# Fitting a helical minibinder to a HigB toxin

The binder covered a mixed surface on a type II toxin-antitoxin system HigB family toxin: an N-terminal helix, a partly hydrophobic sheet with a basic rim, and a proline-rich tail. All structures and binding effects here were predicted from computer models, and none was measured.

Target: MHVISEKMLREFWVVHPDSEAPLRAWSRVVNQAKWKTFADVREAIPHADLVGDLTVFNIGENRYRLIVAVHTNRGKVFVRHVLTHPEYDRGQWKEKPSPPRHQSKTKAPQRKDKPE

Starting binder, two helices in 69 residues: QYELLLYYRQYLNNQFYYKYQQFDARQEARAAAQGISDEEDERAMEAFLRRMERLMDEKVAAFRRRLAQ

A model of the two together, with the target as the first chain:
Amino acid sequence: MHVISEKMLREFWVVHPDSEAPLRAWSRVVNQAKWKTFADVREAIPHADLVGDLTVFNIGENRYRLIVAVHTNRGKVFVRHVLTHPEYDRGQWKEKPSPPRHQSKTKAPQRKDKPE
Amino acid sequence: QYELLLYYRQYLNNQFYYKYQQFDARQEARAAAQGISDEEDERAMEAFLRRMERLMDEKVAAFRRRLAQ
């Protein structure tokens, strides 16, 4: 599977250095995997959890949560969120992301390009 | 500072994922309507993904420069 993007993982472990080794290990498993179903995901990583269209992994002895979208038809794994356990429990990752300030307001509703 | 960069990267990744879904849906609609080959579809998807990665890297670099000022 092709992980998109490894930079997200790297930027997370710059802030959380104890996440580097387990995130690199996760990335190595996924890069060598050829997943076709969620059963394949759980065979490779037994504690993987399916939450809607997202797959959740425990990282670093449950200190962190890695949330991805697996696209088996494309052979891609999209990194959606990398969170501490408290951040995950707050549930904001289920919400539509807010743009940075100075998002241009046009006559057309900008929210058309956001997931809902 | 690094926490702000991490937040911004996560924000961009989610915007990128939304754009990917839209592009993938457009490719599916084109295949149904016009019959594009699997090779054309894969080339278009890979080009899209490379362009999005470049755009994200540029935006993160620009944001980092703003934080350094």

Each round made several substitutions in the working design, the best binder so far, so individual effects could only be inferred. Substituted residues always belong to the binder, and their contact partners to the target.

## The N-terminal helix and the sheet

Round 1 tried L6V+R9A+Y18L+D57L. L6 had rested on the target's E11, F12 and V15, while R9 and D57 formed salt bridges with E11 and K7, respectively. The variant was predicted to bind far more weakly. It could not be placed reliably, but shrinking a hydrophobic contact while removing both charges was a plausible cause.

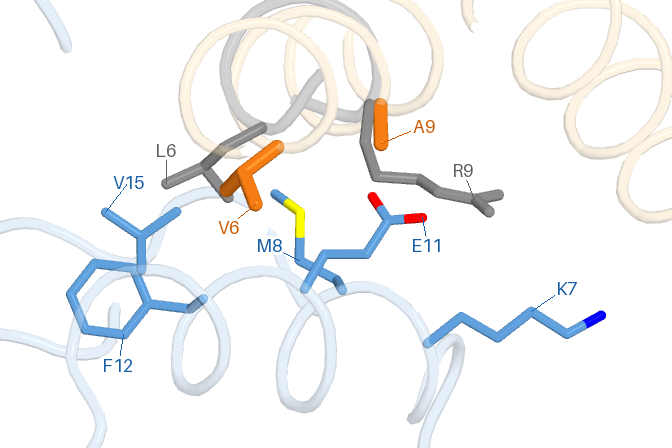
L6V+R9A overlaid on the earlier pose near target K7, E11 and F12, with old side chains gray, new ones orange and target residues blue. The close-ups each come from a single predicted structure, whose polar contacts are dashed; the text goes by what most predictions agree on, which may be fewer bonds.

Round 2 made Y17F+Y18S+L49D. Y17 had lain across the target's sheet, hydrogen bonding to H71, and L49 had covered I4, K76 and F78. A large predicted loss followed. F17 lost H71, and D49 kept only K76, through a salt bridge that probably could not repay the lost nonpolar packing.

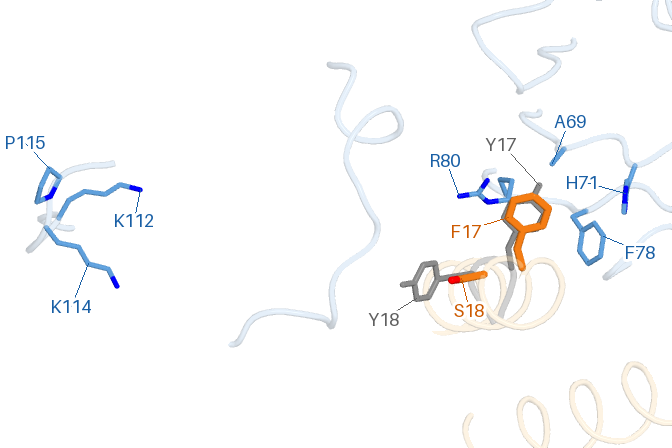
Y17F+Y18S with target A69, H71, F78 and R80.

In round 3, L6Y+Q15L+D41N changed the leucine on the target's helix, a free glutamine and an aspartate paired with R74. Predicted binding was essentially unchanged, so the starting design stayed. Y6 reached M8 and the V82 backbone, while N41 reduced the salt bridge to a hydrogen bond, effects that may have cancelled.

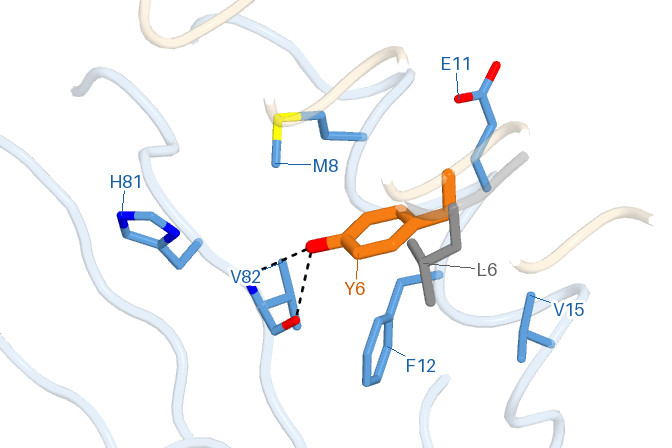
L6Y among target M8, E11, F12 and V82.

## The basic rim and the proline-rich tail

Round 4 introduced L5I+Q15L+M45I. L5 had grazed E11, Q15 had no steady partner, and M45 had leaned on R74. This version was expected to be a stronger binder and became the working design. Both isoleucines kept the old contacts, L15 brushed P97, and binder E42 gained a salt bridge to K76. These modest shifts did not clearly explain the gain.

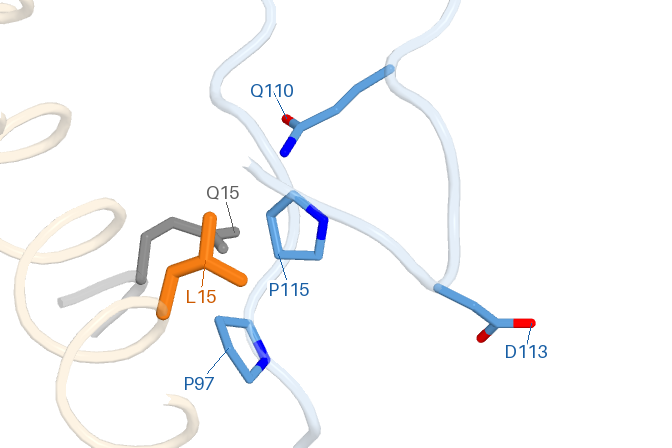
Q15L near target P97.

Round 5 tested L15I+K19V+E42M+F63M, where L15 had skimmed P97, E42 had paired with K76 and F63 had met H102. The predicted loss was large. No dependable pose emerged, leaving the removal of an acid beside the basic rim as just one possible reason.

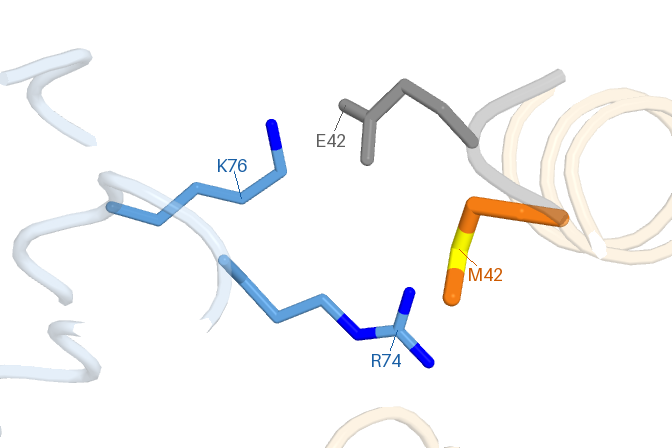
E42M overlaid on the earlier pose beside target R74 and K76.

Round 6, Y2N+Y7F+Y20Q+F63H, changed rings that had touched V14, P100, F78 and H102, respectively. The result was predicted to bind much more weakly. N2, F7 and Q20 made only glancing contacts and H63 had no steady one, suggesting that packing had thinned across the interface.

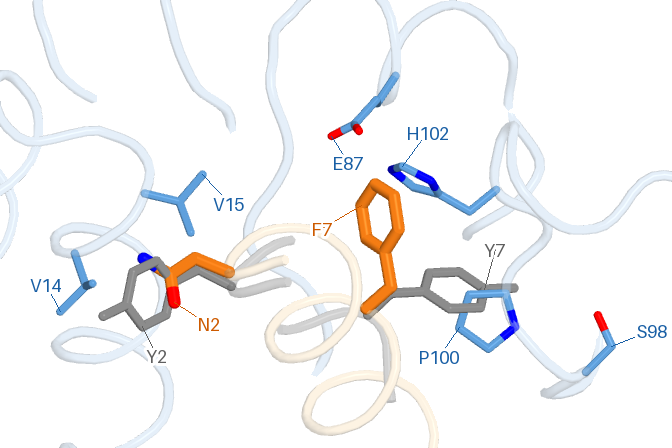
Y7F+Y2N with target V14, V15, E87 and P100.

Round 7 brought Y8I+Y11W+Y17W+K19N. Y8 and Y11 had lain along the target's tail, and Y17 on its sheet. A far weaker binder was expected. W11 hydrogen bonded to the S98 backbone, but I8 lost P100 and W17 lost H71. Aromatic rings stack well on proline, which may have made isoleucine a poor replacement.

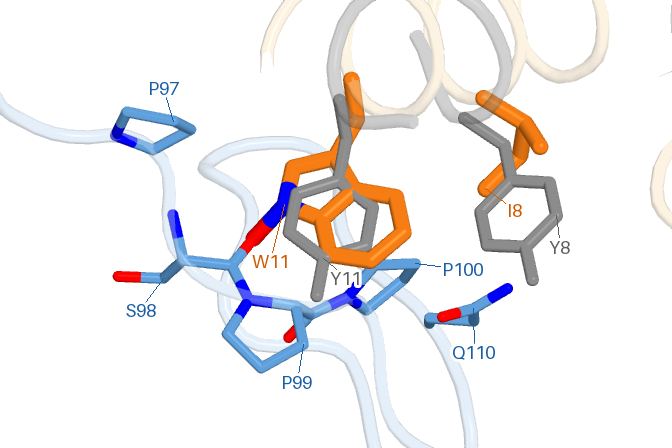
Y11W+Y8I along target P97, S98, P99 and P100.

Round 8 combined Y7R+Y17L+Q27F. Y7 had contacted P100, Y17 had spanned A69, H71, F78 and R80, and Q27 had grazed R74. This gave another large predicted loss. R7 only skimmed the target, and L17 retained just F78 and R80. Phenylalanine, tryptophan and leucine had all dropped H71, pointing to a role for tyrosine's hydroxyl at position 17.

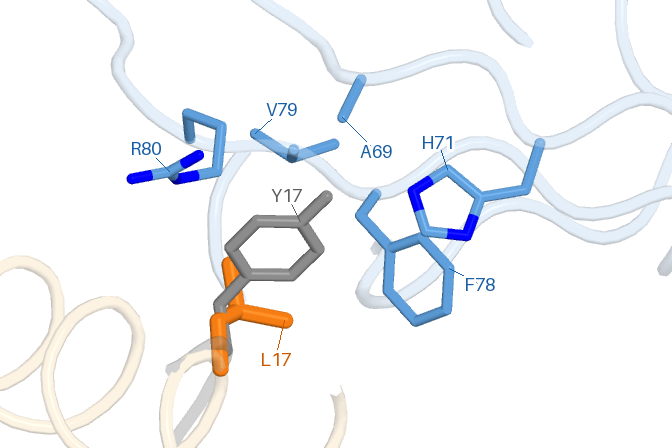
Y17L against target A69, H71, F78 and R80.

## Where the helix meets the sheet

Round 9 tried Y8F+R9K+N14P+L55F. Y8 had sat on P100, R9 had stretched over K7, M8 and E11, and N14 had hydrogen bonded to R80. The variant was predicted to bind far more weakly. F8 kept P100, but K9 packed only against E11, and P14 lost the R80 bonds. A mid-helix proline probably also strained the binder.

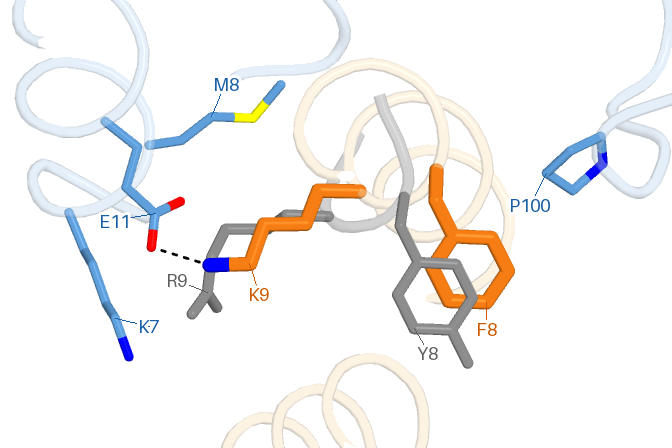
R9K+Y8F with target K7, M8, E11 and P100.

Round 10 made L6F+Q10R+N13A+E28Q. L6 had touched E11, F12 and V15, while Q10 and N13 had contacted M8 and hydrogen bonded to the target's backbone. The outcome was a predicted gain, and all four substitutions were carried forward. F6 traded V15 for M8 and V82, R10 lay against M8 and H81, and A13 kept M8. Fuller packing between helix and sheet may have outweighed the lost hydrogen bonds.

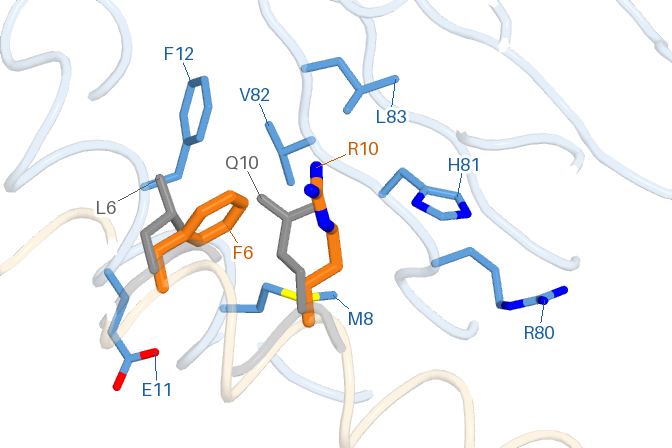
L6F+Q10R among target M8, F12, H81 and V82.

In round 11, F6M+Y11I+Y18V+E53W replaced that phenylalanine, the tyrosine running from P97 to P100, a free tyrosine and the glutamate paired with K7. This design was expected to be a weaker binder. M6 missed M8 and V82, and I11 held only P100. W53 found I4, S5 and F78, apparently too little to offset those contacts and the salt bridge.

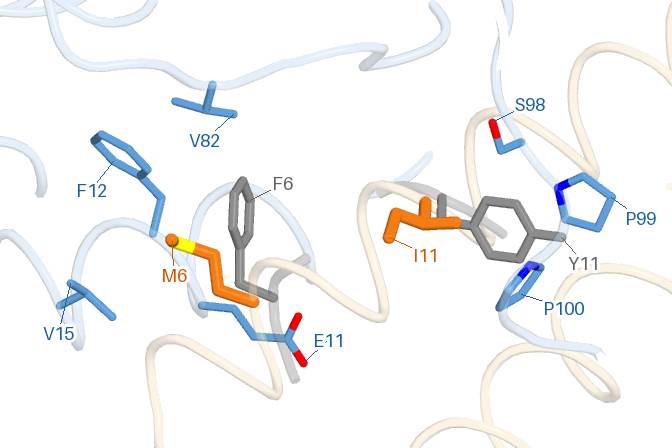
F6M+Y11I with target F12, V15, V82 and P100.

Round 12 tested Y2F+F6Y+D24P+R64K. Y2 had touched V14, F6 had joined helix to sheet, D24 had paired with R74, and R64 had brushed E11. A large loss was predicted. F2 and Y6 preserved their packing, so the likelier cause was P24, which gave up a salt bridge and could distort the helix. Binder E53 also lost its pairing with K7.

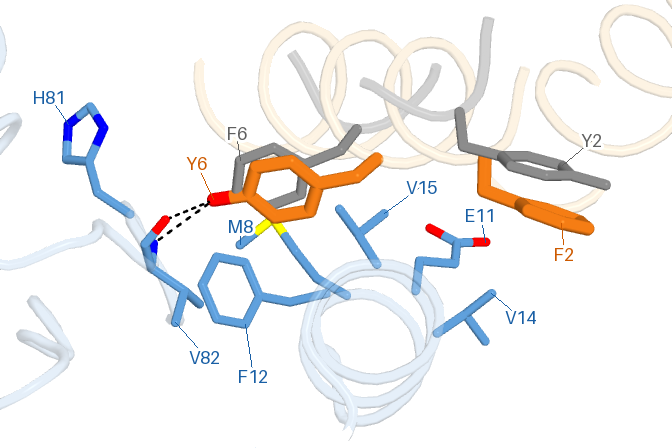
F6Y+Y2F near target M8, F12, V14 and V82.

## The charged and polar contacts

Round 13 introduced R9E+L15M+E46H+L67R. R9 had paired with E11 and E46 with K76, while both leucines grazed the tail. It was predicted to bind more weakly. E9 found a salt bridge to K7 but sat near the negative E11, and H46 lost K76. Repulsion and the missing pair probably both contributed.

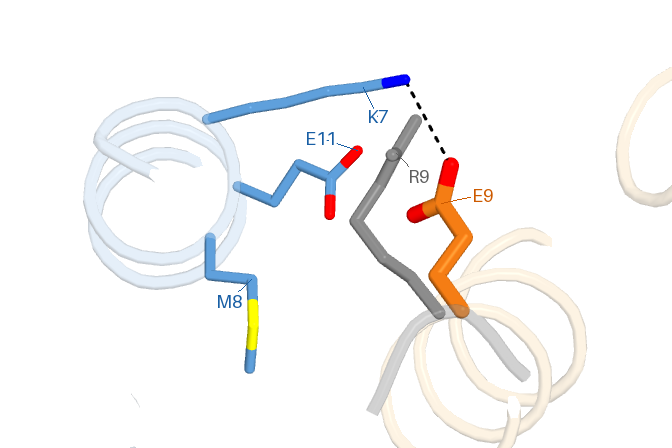
R9E beside target K7, M8 and E11.

Round 14, R9Y+D24W+L49V, changed the salt-bridge partners of E11 and R74, plus the leucine over I4, K76 and F78. The model indicated a much weaker binder. Both new rings packed against the target, but V49 reached only I4. Aromatic bulk seemingly could not make up for lost charge pairing and a shorter hydrophobic side chain.

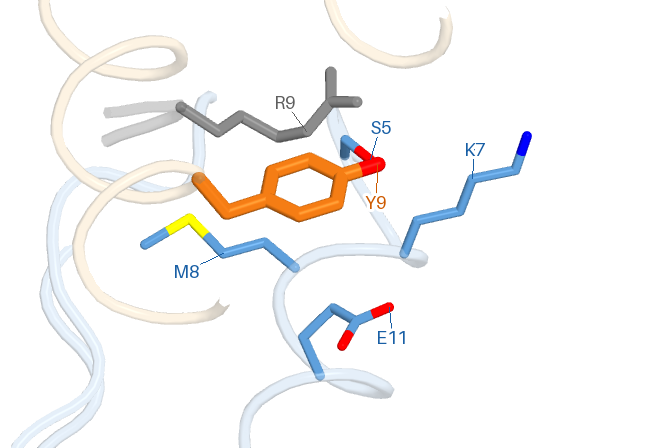
R9Y beside target K7, M8 and E11.

Round 15 applied R10Y+N14W+E46D. R10 had touched M8 and H81, N14 had bonded to R80, and E46 had paired with K76. Binding was predicted to weaken sharply. D46 kept its salt bridge, but Y10 left M8 and W14 left R80. As with proline, losing asparagine's hydrogen bonds at position 14 was a likely cost.

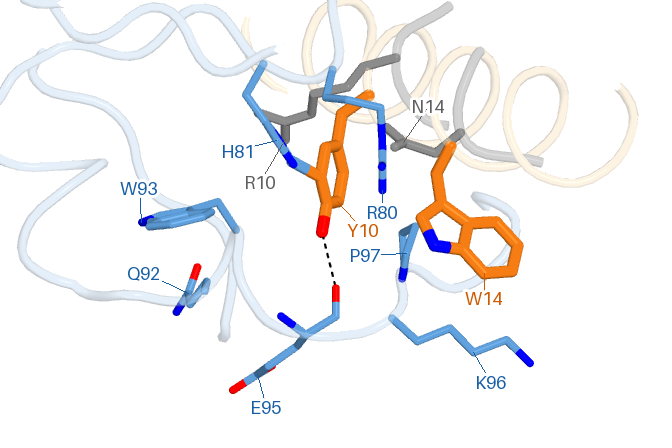
R10Y+N14W with target R80, H81, K96 and P97.

## Around the binder's N-terminal end

Round 16 tried Y7L+F16A+Q21L+F63Y. Y7 had hydrogen bonded to E87 and rested on P100, and the other three lacked steady partners. The variant was predicted to bind more tightly and became the working design. L7 kept P100, A16 stayed free, L21 brushed H71, and Y63 skimmed P100 and H102. The contacts offered no clear explanation.

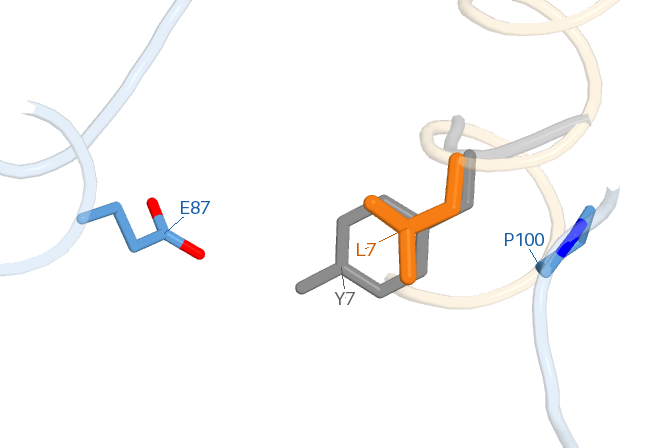
Y7L near target E87 and P100.

Round 17 made Q1I+Y2P+L4M+F6L. Y2 had met V14, L4 had grazed the tail, and F6 had contacted M8, E11, F12 and V82. A predicted loss resulted. P2 still touched V14, but L6 fell back to E11, F12 and V15, consistent with leucine lacking the reach to the sheet.

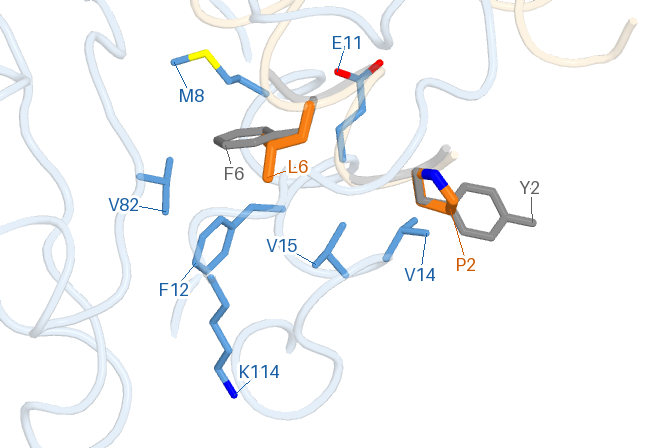
F6L+Y2P with target M8, F12, V14, V15 and V82.

Round 18 combined I5L+F6V+L15V+A68G. F6 had sat between helix and sheet, with I5 lightly touching E11 and L15 brushing P97. This was expected to be a weaker binder. V6 held only E11, probably because valine was too short for the site.

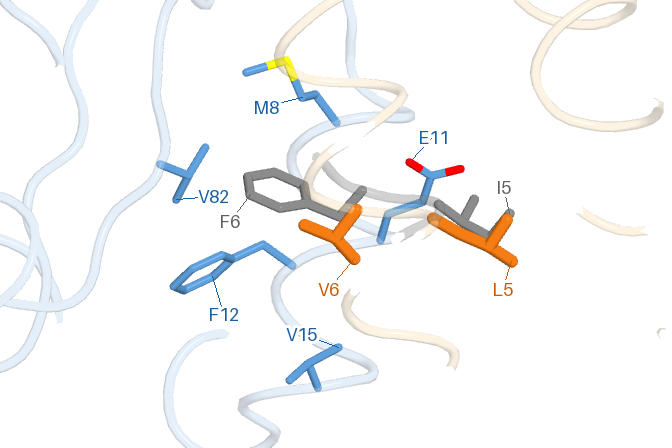
F6V+I5L near target M8, E11, F12 and V82.

## The whole interface

The best design came from round 16 and was predicted to bind far more tightly than the start, with a confidently modelled interface. It carried L5I+Q15L+M45I, L6F+Q10R+N13A+E28Q and Y7L+F16A+Q21L+F63Y.

Final sequence: QYELIFLYRRYLANLAYYKYLQFDARQQARAAAQGISDEEDERAIEAFLRRMERLMDEKVAAYRRRLAQ

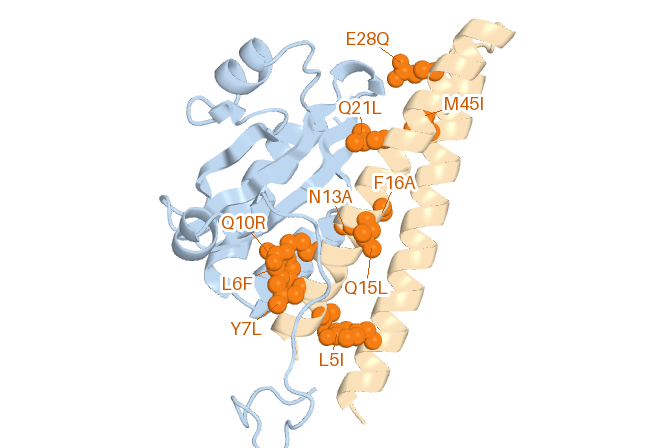
The final complex, with the target pale blue, the binder pale orange and side chains changed from the start as orange spheres.

Although no substitution was tested alone, the predictions favored phenylalanine at binder position 6, reaching the target's M8, F12 and V82. Tyrosine reached them too, but never featured in a gain. On the sheet, the favored binder residues were Y17 bonding to H71, N14 bonding to R80, and Y20 and L49 covering F78. Binder Y8 and Y11 suited the tail's prolines, while leucine sufficed at position 7.

Around that core, the predictions favored complementary charges: binder R9 against E11, and acids at 24, 42, 46, 53 and 57 facing the target's R74, K76 and K7. They argued against smaller side chains at 6 or 49, replacing Y17, trading salt bridges for bulk, and proline at 14 or 24 within the binder's first helix.